The target is a DUF3095 family protein from Bradyrhizobium.

Target sequence: MTSASGFYGAIPVFRGFAKLMDPALYSPLPDDWSIGVADIVDSTKAIAAQRYKAVNMAGAAVIASITNALEGREFPFVFGGDGASFAVAPDDLGRAREALAATATWVREDLDLKMRVALVPVSAIRA

Starting binder sequence: NIYIFQMLAKNINKKALKIMEKFLDELEELDDDDNPLLRTVKSGFRALIRFYKDLVDDDDDEDVSDEDFQFKAVPVPQ

Here is the predicted structure of the unmutated complex.
Amino acid sequence: MTSASGFYGAIPVFRGFAKLMDPALYSPLPDDWSIGVADIVDSTKAIAAQRYKAVNMAGAAVIASITNALEGREFPFVFGGDGASFAVAPDDLGRAREALAATATWVREDLDLKMRVALVPVSAIRA
Amino acid sequence: NIYIFQMLAKNINKKALKIMEKFLDELEELDDDDNPLLRTVKSGFRALIRFYKDLVDDDDDEDVSDEDFQFKAVPVPQ
């Protein structure tokens, strides 16, 4: 039985930018984890209109709200140009789904940005 | 293929931001057709740099090298 914090807490830390280009340093996700994606619709237009602070705030809000839902437990996440991607353990999936939906609502209502969200099990991607 | 990398917490001063920008500039010269890992790293650094651009502390001028940056990473299967 692998706990949520056991897997990610145990994978190795590496140093240096160039190592990001070595796929051997990327530790495989367990099949029962889920991938979360949050994508800002028309982020390129928003950034061109000098609204990049709002786009940054939307990405940060996703990560902050998932962090709060996981009660501070570590999870993999990356900012990607027009949103964020992350992964959560199966025990955290319900909390992550609720947090992601609430964040999308907040981003639309308070930042006037549309955010598409999804959570997909790793097993469904590999099938 | 999709990849996720997480930059572990550290203070980002102007010197740190500058070496991140230099690395991204080098990557932007590379063709990323059929290279999803390179696309991910470019995209991640664009977002990180944009995020920290207005957050850096002008009073912190501690020297920094790329080896001071720590990461964890996982692949996202397709």

All structures and binding effects described here are computed predictions, not measurements.

## Round 1

What is the expected binding outcome of the binder substitutions L38→E and R50→Q?

Prediction: Probably unchanged binding. Both sit in helix 2. E38 lies against target M21, as leucine does. Q50 gives up arginine's hydrogen bonds to target N56 and G81 but rests against Y52 and N56, so those bonds appear dispensable here. The starting design remains the parent sequence.

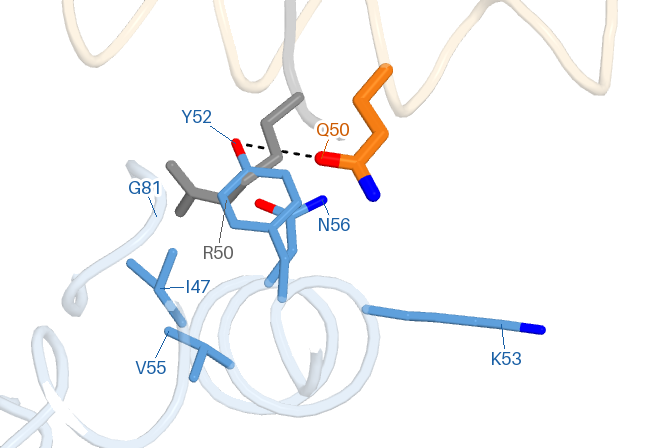
R50→Q near target Y52, N56 and G81, with the old side chain gray, the new one orange and target residues blue. Dashes in these pictures mark polar contacts in a single prediction; only those that persist from model to model count as bonds in the text.

## Round 2

Is the variant with R50→E and K72→Y an improvement over the parent sequence?

Prediction: No, it's a large step backward. The variant has no reliable pose, so its contacts are unknown. In the parent, K72 of strand 2 forms a salt bridge with target E74 and hydrogen-bonds to the Y8 backbone. Losing that positive charge could be costly, though the charge reversal at position 50 may also contribute.

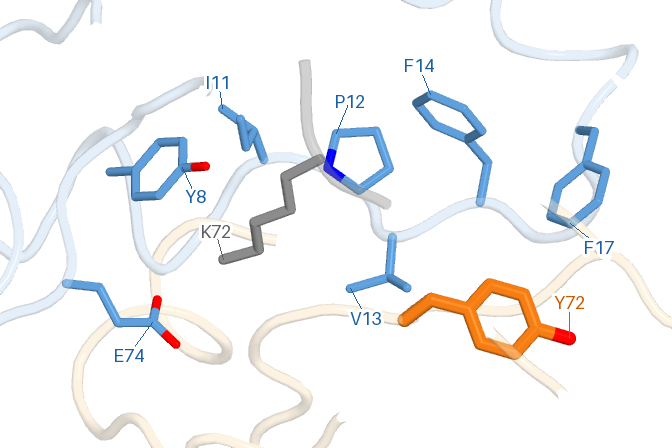
K72→Y, laid onto the parent's pose, near target Y8, I11, V13 and E74.

## Round 3

Does Q6→F with E67→P make a stronger binder, a weaker binder, or no change?

Prediction: A much weaker binder, which cannot be placed on the target with confidence. In the parent, Q6 of strand 1 hydrogen-bonds to target Y8, and the backbone of loop residue E67 bonds to target R15. Phenylalanine cannot supply the first bond, and proline may distort the loop that supplies the second.

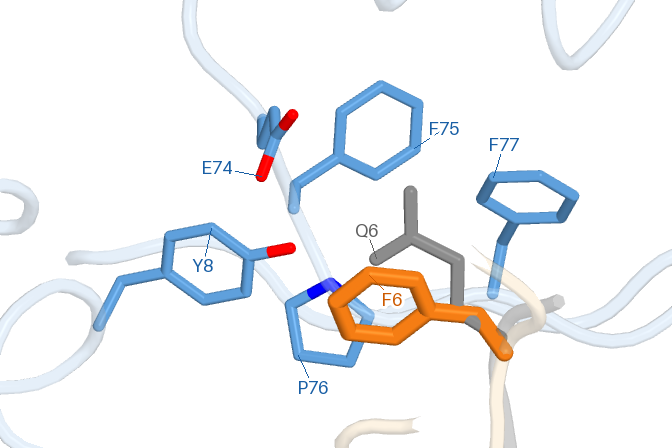
Q6→F near target Y8, E74 and F77.

## Round 4

How are I4→Y and Q6→E expected to affect binding?

Prediction: Probably diminished binding. In strand 1, I4 nestles among target P76, F77, V78 and F86. The larger tyrosine trades the first two for I35 and S85, and binder F5 loses target V78, suggesting a disturbed fit. E6 keeps the hydrogen bond to target Y8 but brings a negative charge near target E74.

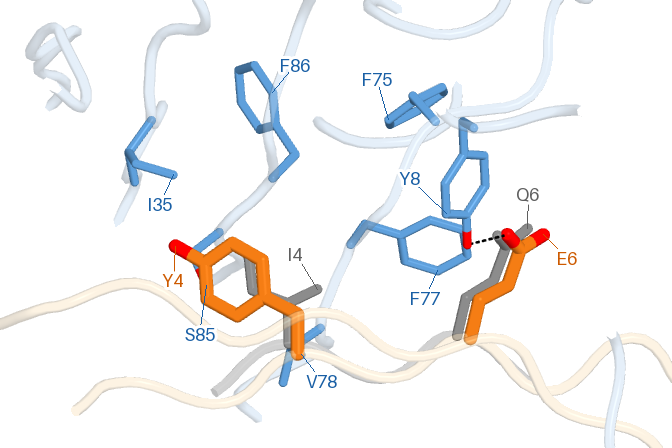
I4→Y and Q6→E among target Y8, I35, F77, V78 and F86.

## Round 5

Do I19→F and R50→M improve on the parent sequence?

Prediction: No, they are a step backward. Position 19 in helix 1 meets target F17 with either side chain. M50 exchanges arginine's hydrogen bonds for packing against target Y52 and N56, much as glutamine does in round 1. The contacts therefore leave the decline unexplained.

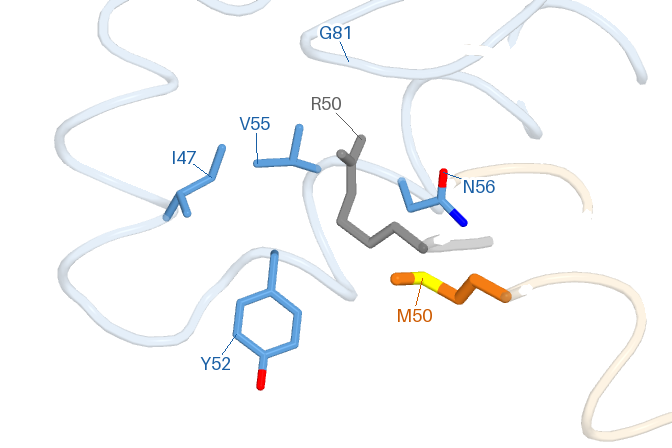
R50→M near target Y52, N56 and G81.

## Round 6

Sort L8→K with A47→G into one of three bins: stronger binder, weaker binder, or no change.

Prediction: Stronger binder. Loop residue 8 swaps a nonpolar contact with target V13 for a salt bridge to target E74, which binder K72 also engages. In helix 2, A47 lies against target F79 and G80, whereas glycine only grazes F79. The added charge pair is a plausible cause, although removing the methyl group might ease a tight fit. Both substitutions enter the parent sequence.

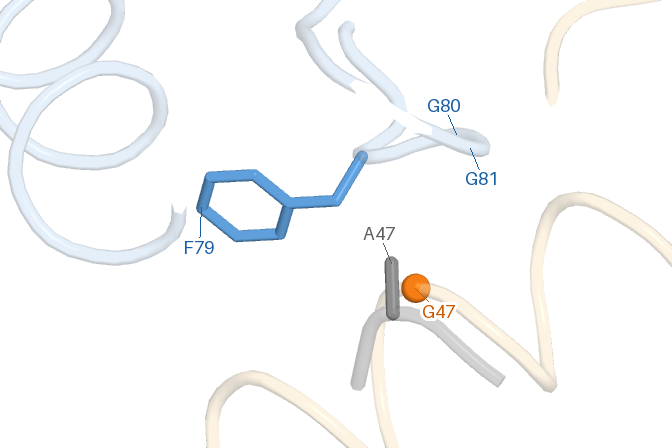
A47→G beside target F79, G80 and G81.

## Round 7

What is the expected outcome of F23→W and P75→V?

Prediction: Probably improved binding. The larger ring of W23 in helix 1 keeps target F17 and also reaches L20. In strand 2, valine has the backbone NH that proline lacks. V75 loses packing against target S27 and P28 but adds a backbone hydrogen bond with S27 to the existing one with L29, which likely secures the strand. Both substitutions are carried forward.

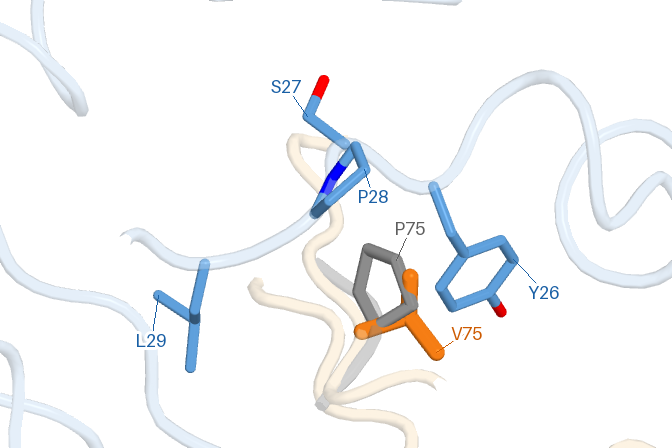
P75→V along target Y26, S27, P28 and L29.

## Round 8

Is the variant with L38→Y and D54→L better than the new parent sequence?

Prediction: No, it's worse. Y38 still lies on target M21, and loop position 54 only brushes target K53 before and after. Elsewhere, despite some new packing, binder M20 loses target F17, W23 loses target L20, and S43 loses its hydrogen bond to target G81. The bulkier tyrosine may nudge the helices, but the leucine could also be responsible.

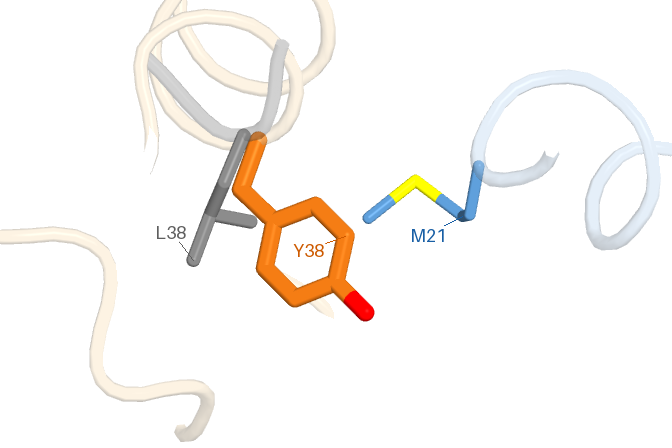
L38→Y beside target M21.

## Round 9

Where does Q6→L with E67→D belong: stronger binder, weaker binder, or no change?

Prediction: Weaker binder. L6 touches target Y8, E74 and F77 but cannot hydrogen-bond to Y8. D67 preserves the backbone bond to target R15. With that loop contact intact, suspicion falls on replacing the polar glutamine, though it is not tested alone.

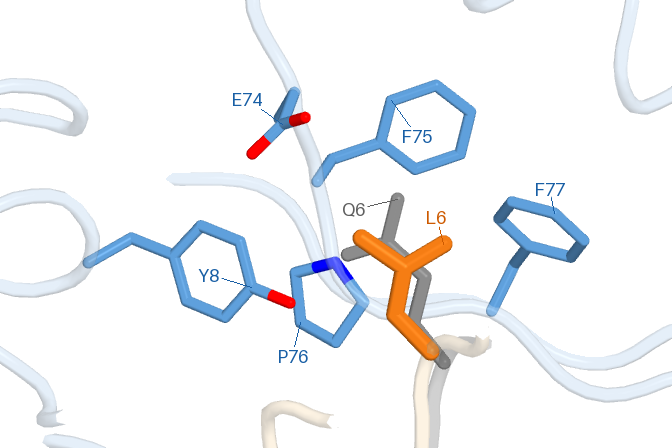
Q6→L near target Y8, E74 and F77.

## Round 10

What are L37→G and L48→Y expected to do to binding?

Prediction: Probably greatly diminished binding. L37 in helix 2 covers target M21, P23 and Y26, while glycine holds no lasting contact and tends to destabilize helices. Farther along the helix, Y48 extends leucine's contact with target F79 to F77 and V78 and hydrogen-bonds to the F77 backbone. These additions apparently cannot replace the L37 patch, or else bring strain of their own.

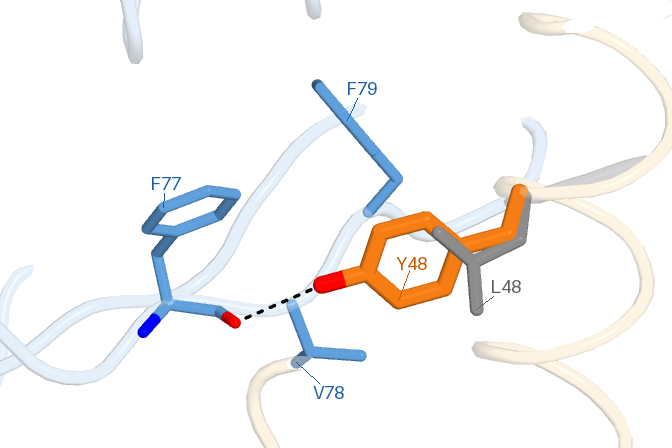
L48→Y near target F77, V78 and F79.

## Round 11

Do L48→F and F51→V give an improvement over the parent sequence?

Prediction: No, the variant is on par. F48 adds target F77 to its contact with F79, while the smaller V51, a helical turn away, keeps F79 but loses A60. Gain and loss may cancel. An aromatic ring can evidently fit at position 48, which makes L37→G the likelier problem in round 10.

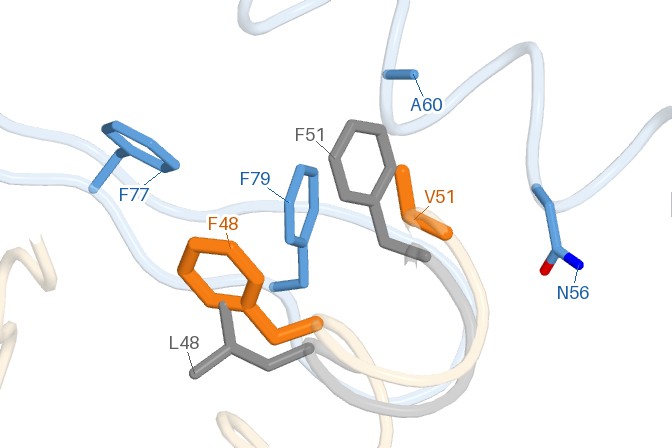
F51→V and L48→F near target A60, F77 and F79.

## Round 12

Does W23→F with F45→I count as a stronger binder, a weaker binder, or no change?

Prediction: No change. Both F23 and I45, the latter in helix 2, keep target F17 but lose L20, and F23 picks up A18. This patch seems to accept various hydrophobic shapes. The tolerated return to phenylalanine also hints that P75→V matters more in round 7. The parent keeps W23 and F45.

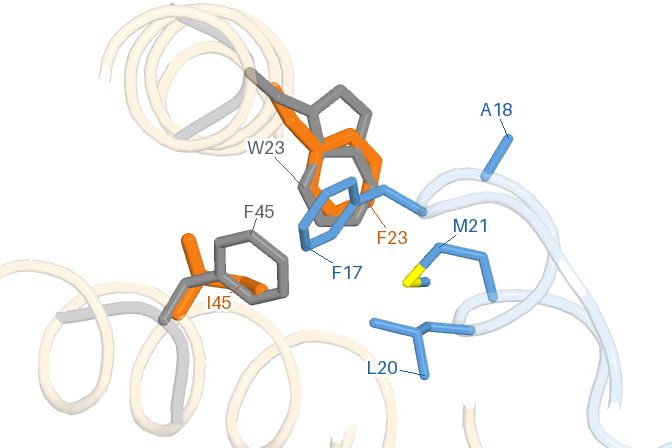
W23→F and F45→I near target F17, A18 and L20.

## Round 13

What binding outcome is expected from I2→M and Q6→Y?

Prediction: Probably diminished binding. Near the start of strand 1, position 2 shifts from target I125 to I35. Y6 keeps target F77 but loses both the hydrogen bond and the packing with Y8, and binder V74 loses Y8 too. A ring at position 6 may disturb this site, although M2 could share the blame.

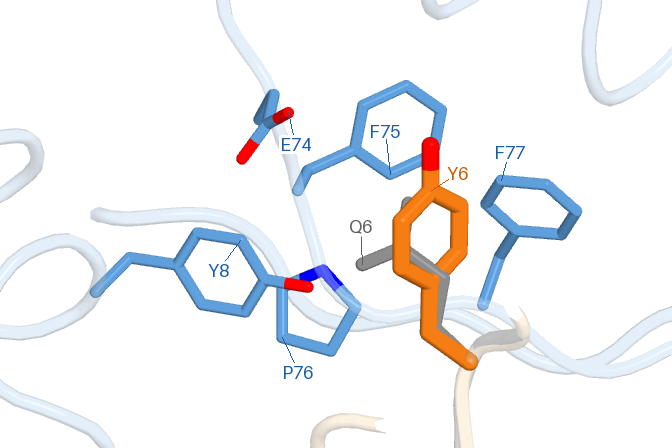
Q6→Y near target Y8, E74 and F77.

## Round 14

Is the variant with F45→D and E67→F an advance on the parent sequence?

Prediction: No, it's a setback. The short, charged D45 scarcely reaches target F17 and L20, both covered by phenylalanine. F67 loses the backbone bond to target R15, though binder D68 gains a salt bridge there. Since isoleucine is tolerated in round 12, position 45 probably needs hydrophobic character more than a ring.

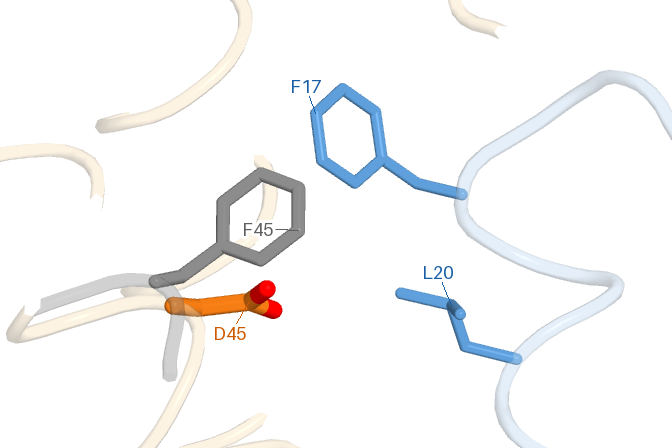
F45→D near target F17 and L20.

## Round 15

Sort R50→N with Q70→E: stronger binder, weaker binder, or no change?

Prediction: No change. N50 loses the hydrogen bond to target N56 and makes only glancing contact, again suggesting that arginine is optional. Loop residue E70 rests against target V13 and R15 as glutamine does. Its negative charge might suit R15, but no salt bridge appears.

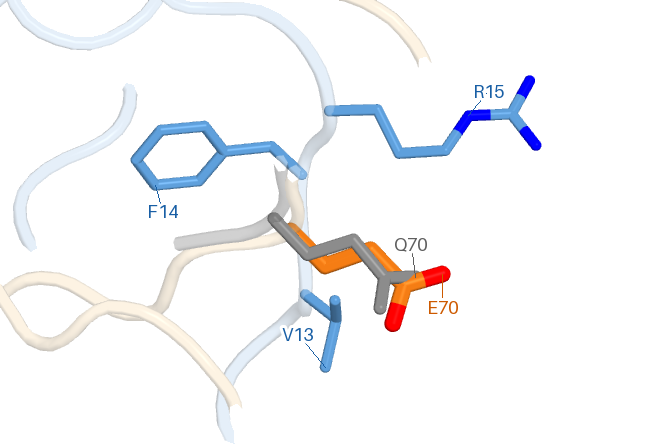
Q70→E near target V13, F14 and R15.

## Round 16

How is binding expected to respond to K72→Y and V76→E?

Prediction: Probably greatly diminished binding. Y72 keeps lysine's packing against target Y8, I11 and V13 but loses the E74 salt bridge and the hydrogen bond to the Y8 backbone. Also in strand 2, V76 fits among target I35, V122 and I125, a nonpolar cluster ill suited to glutamate, which retains only I125. Both could hurt, and the similar drop in round 2 strengthens the case against K72→Y.

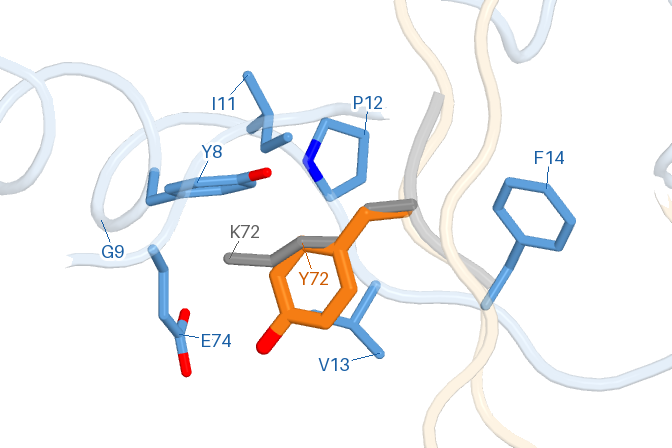
K72→Y near target Y8, I11, V13 and E74.

## Round 17

Do F5→D and W23→Y improve on the parent sequence?

Prediction: No, they are on par with it. D5 in strand 1 keeps target L20 and trades V78 for Y26. Y23 loses target L20 but stays on F17 and hydrogen-bonds to its backbone. Tolerance of a charge beside these nonpolar residues is surprising. New hydrogen bonds, including binder D54 to target Y52 and binder K72 to the target I11 backbone, may compensate.

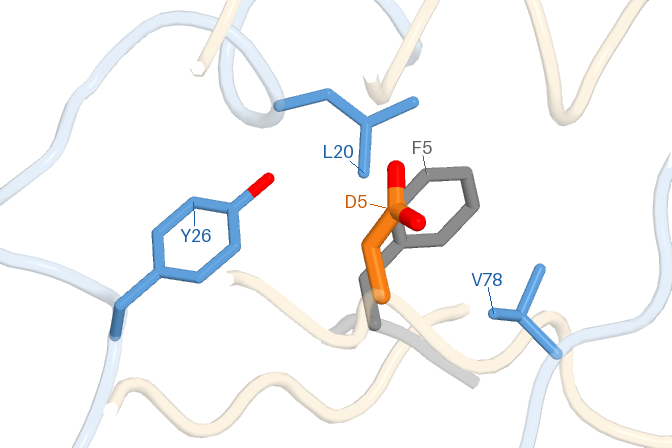
F5→D near target L20, Y26 and V78.

## Round 18

Which bin fits W23→V with V74→Y: stronger binder, weaker binder, or no change?

Prediction: Weaker binder. The small V23 keeps target F17 but loses L20. In strand 2, Y74 retains valine's contacts with target F7, Y8, L29 and P76 and adds I11, yet binder Q6 loses its packing on target Y8 and I4 loses target S85. Tyrosine may crowd strand 1, or position 23 may need a ring.

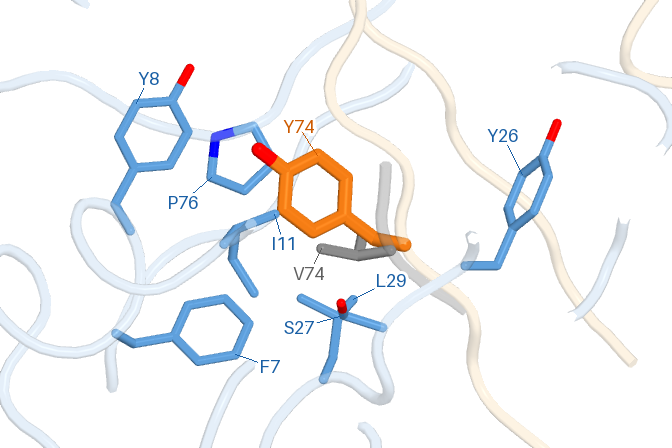
V74→Y among target F7, Y8, I11, L29 and P76.

## What the predictions favor

The best design is the parent sequence from round 7, carrying L8→K, F23→W, A47→G and P75→V. It is predicted to bind far better than the starting design, with a confidently modelled interface.

Final binder sequence: NIYIFQMKAKNINKKALKIMEKWLDELEELDDDDNPLLRTVKSGFRGLIRFYKDLVDDDDDEDVSDEDFQFKAVVVPQ

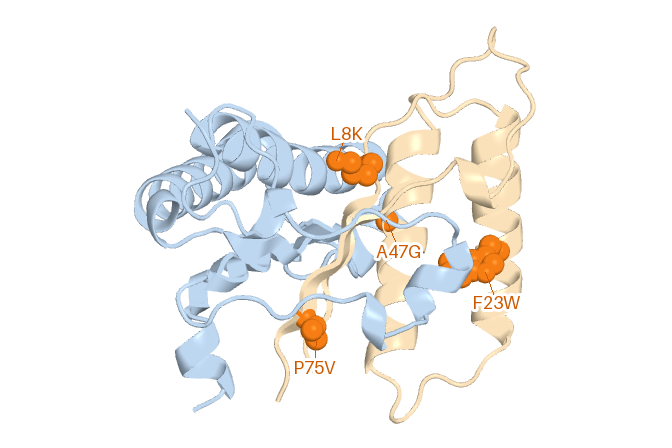
The final complex, with the target pale blue, the binder pale orange and side chains that differ from the start shown as orange spheres.

Because substitutions come in pairs, preferences at single positions are inferences. The predictions favor a binder whose F69, F71, A73 and V75 make backbone hydrogen bonds with target G16, F14, S27 and L29, with valine preferred to proline at 75. Around target Y8 and E74, they favor lysines at binder positions 8 and 72 and glutamine at 6.

Hydrophobic side chains carry much of the rest: compact ones at binder positions 4, 74 and 76, leucine at 37 over target M21, P23 and Y26, and an aromatic at 23 with a nonpolar residue at 45 against target F17. Binder positions 5, 48, 50, 51 and 70 accept some variation.

The predictions argue against tyrosine at binder positions 4, 38, 72 or 74, acidic residues at 45 or 76, glycine at 37, and the replacements tried for Q6 and E67. On this target, extra bulk seems to help little when it costs an existing hydrogen bond, salt bridge or snug hydrophobic fit.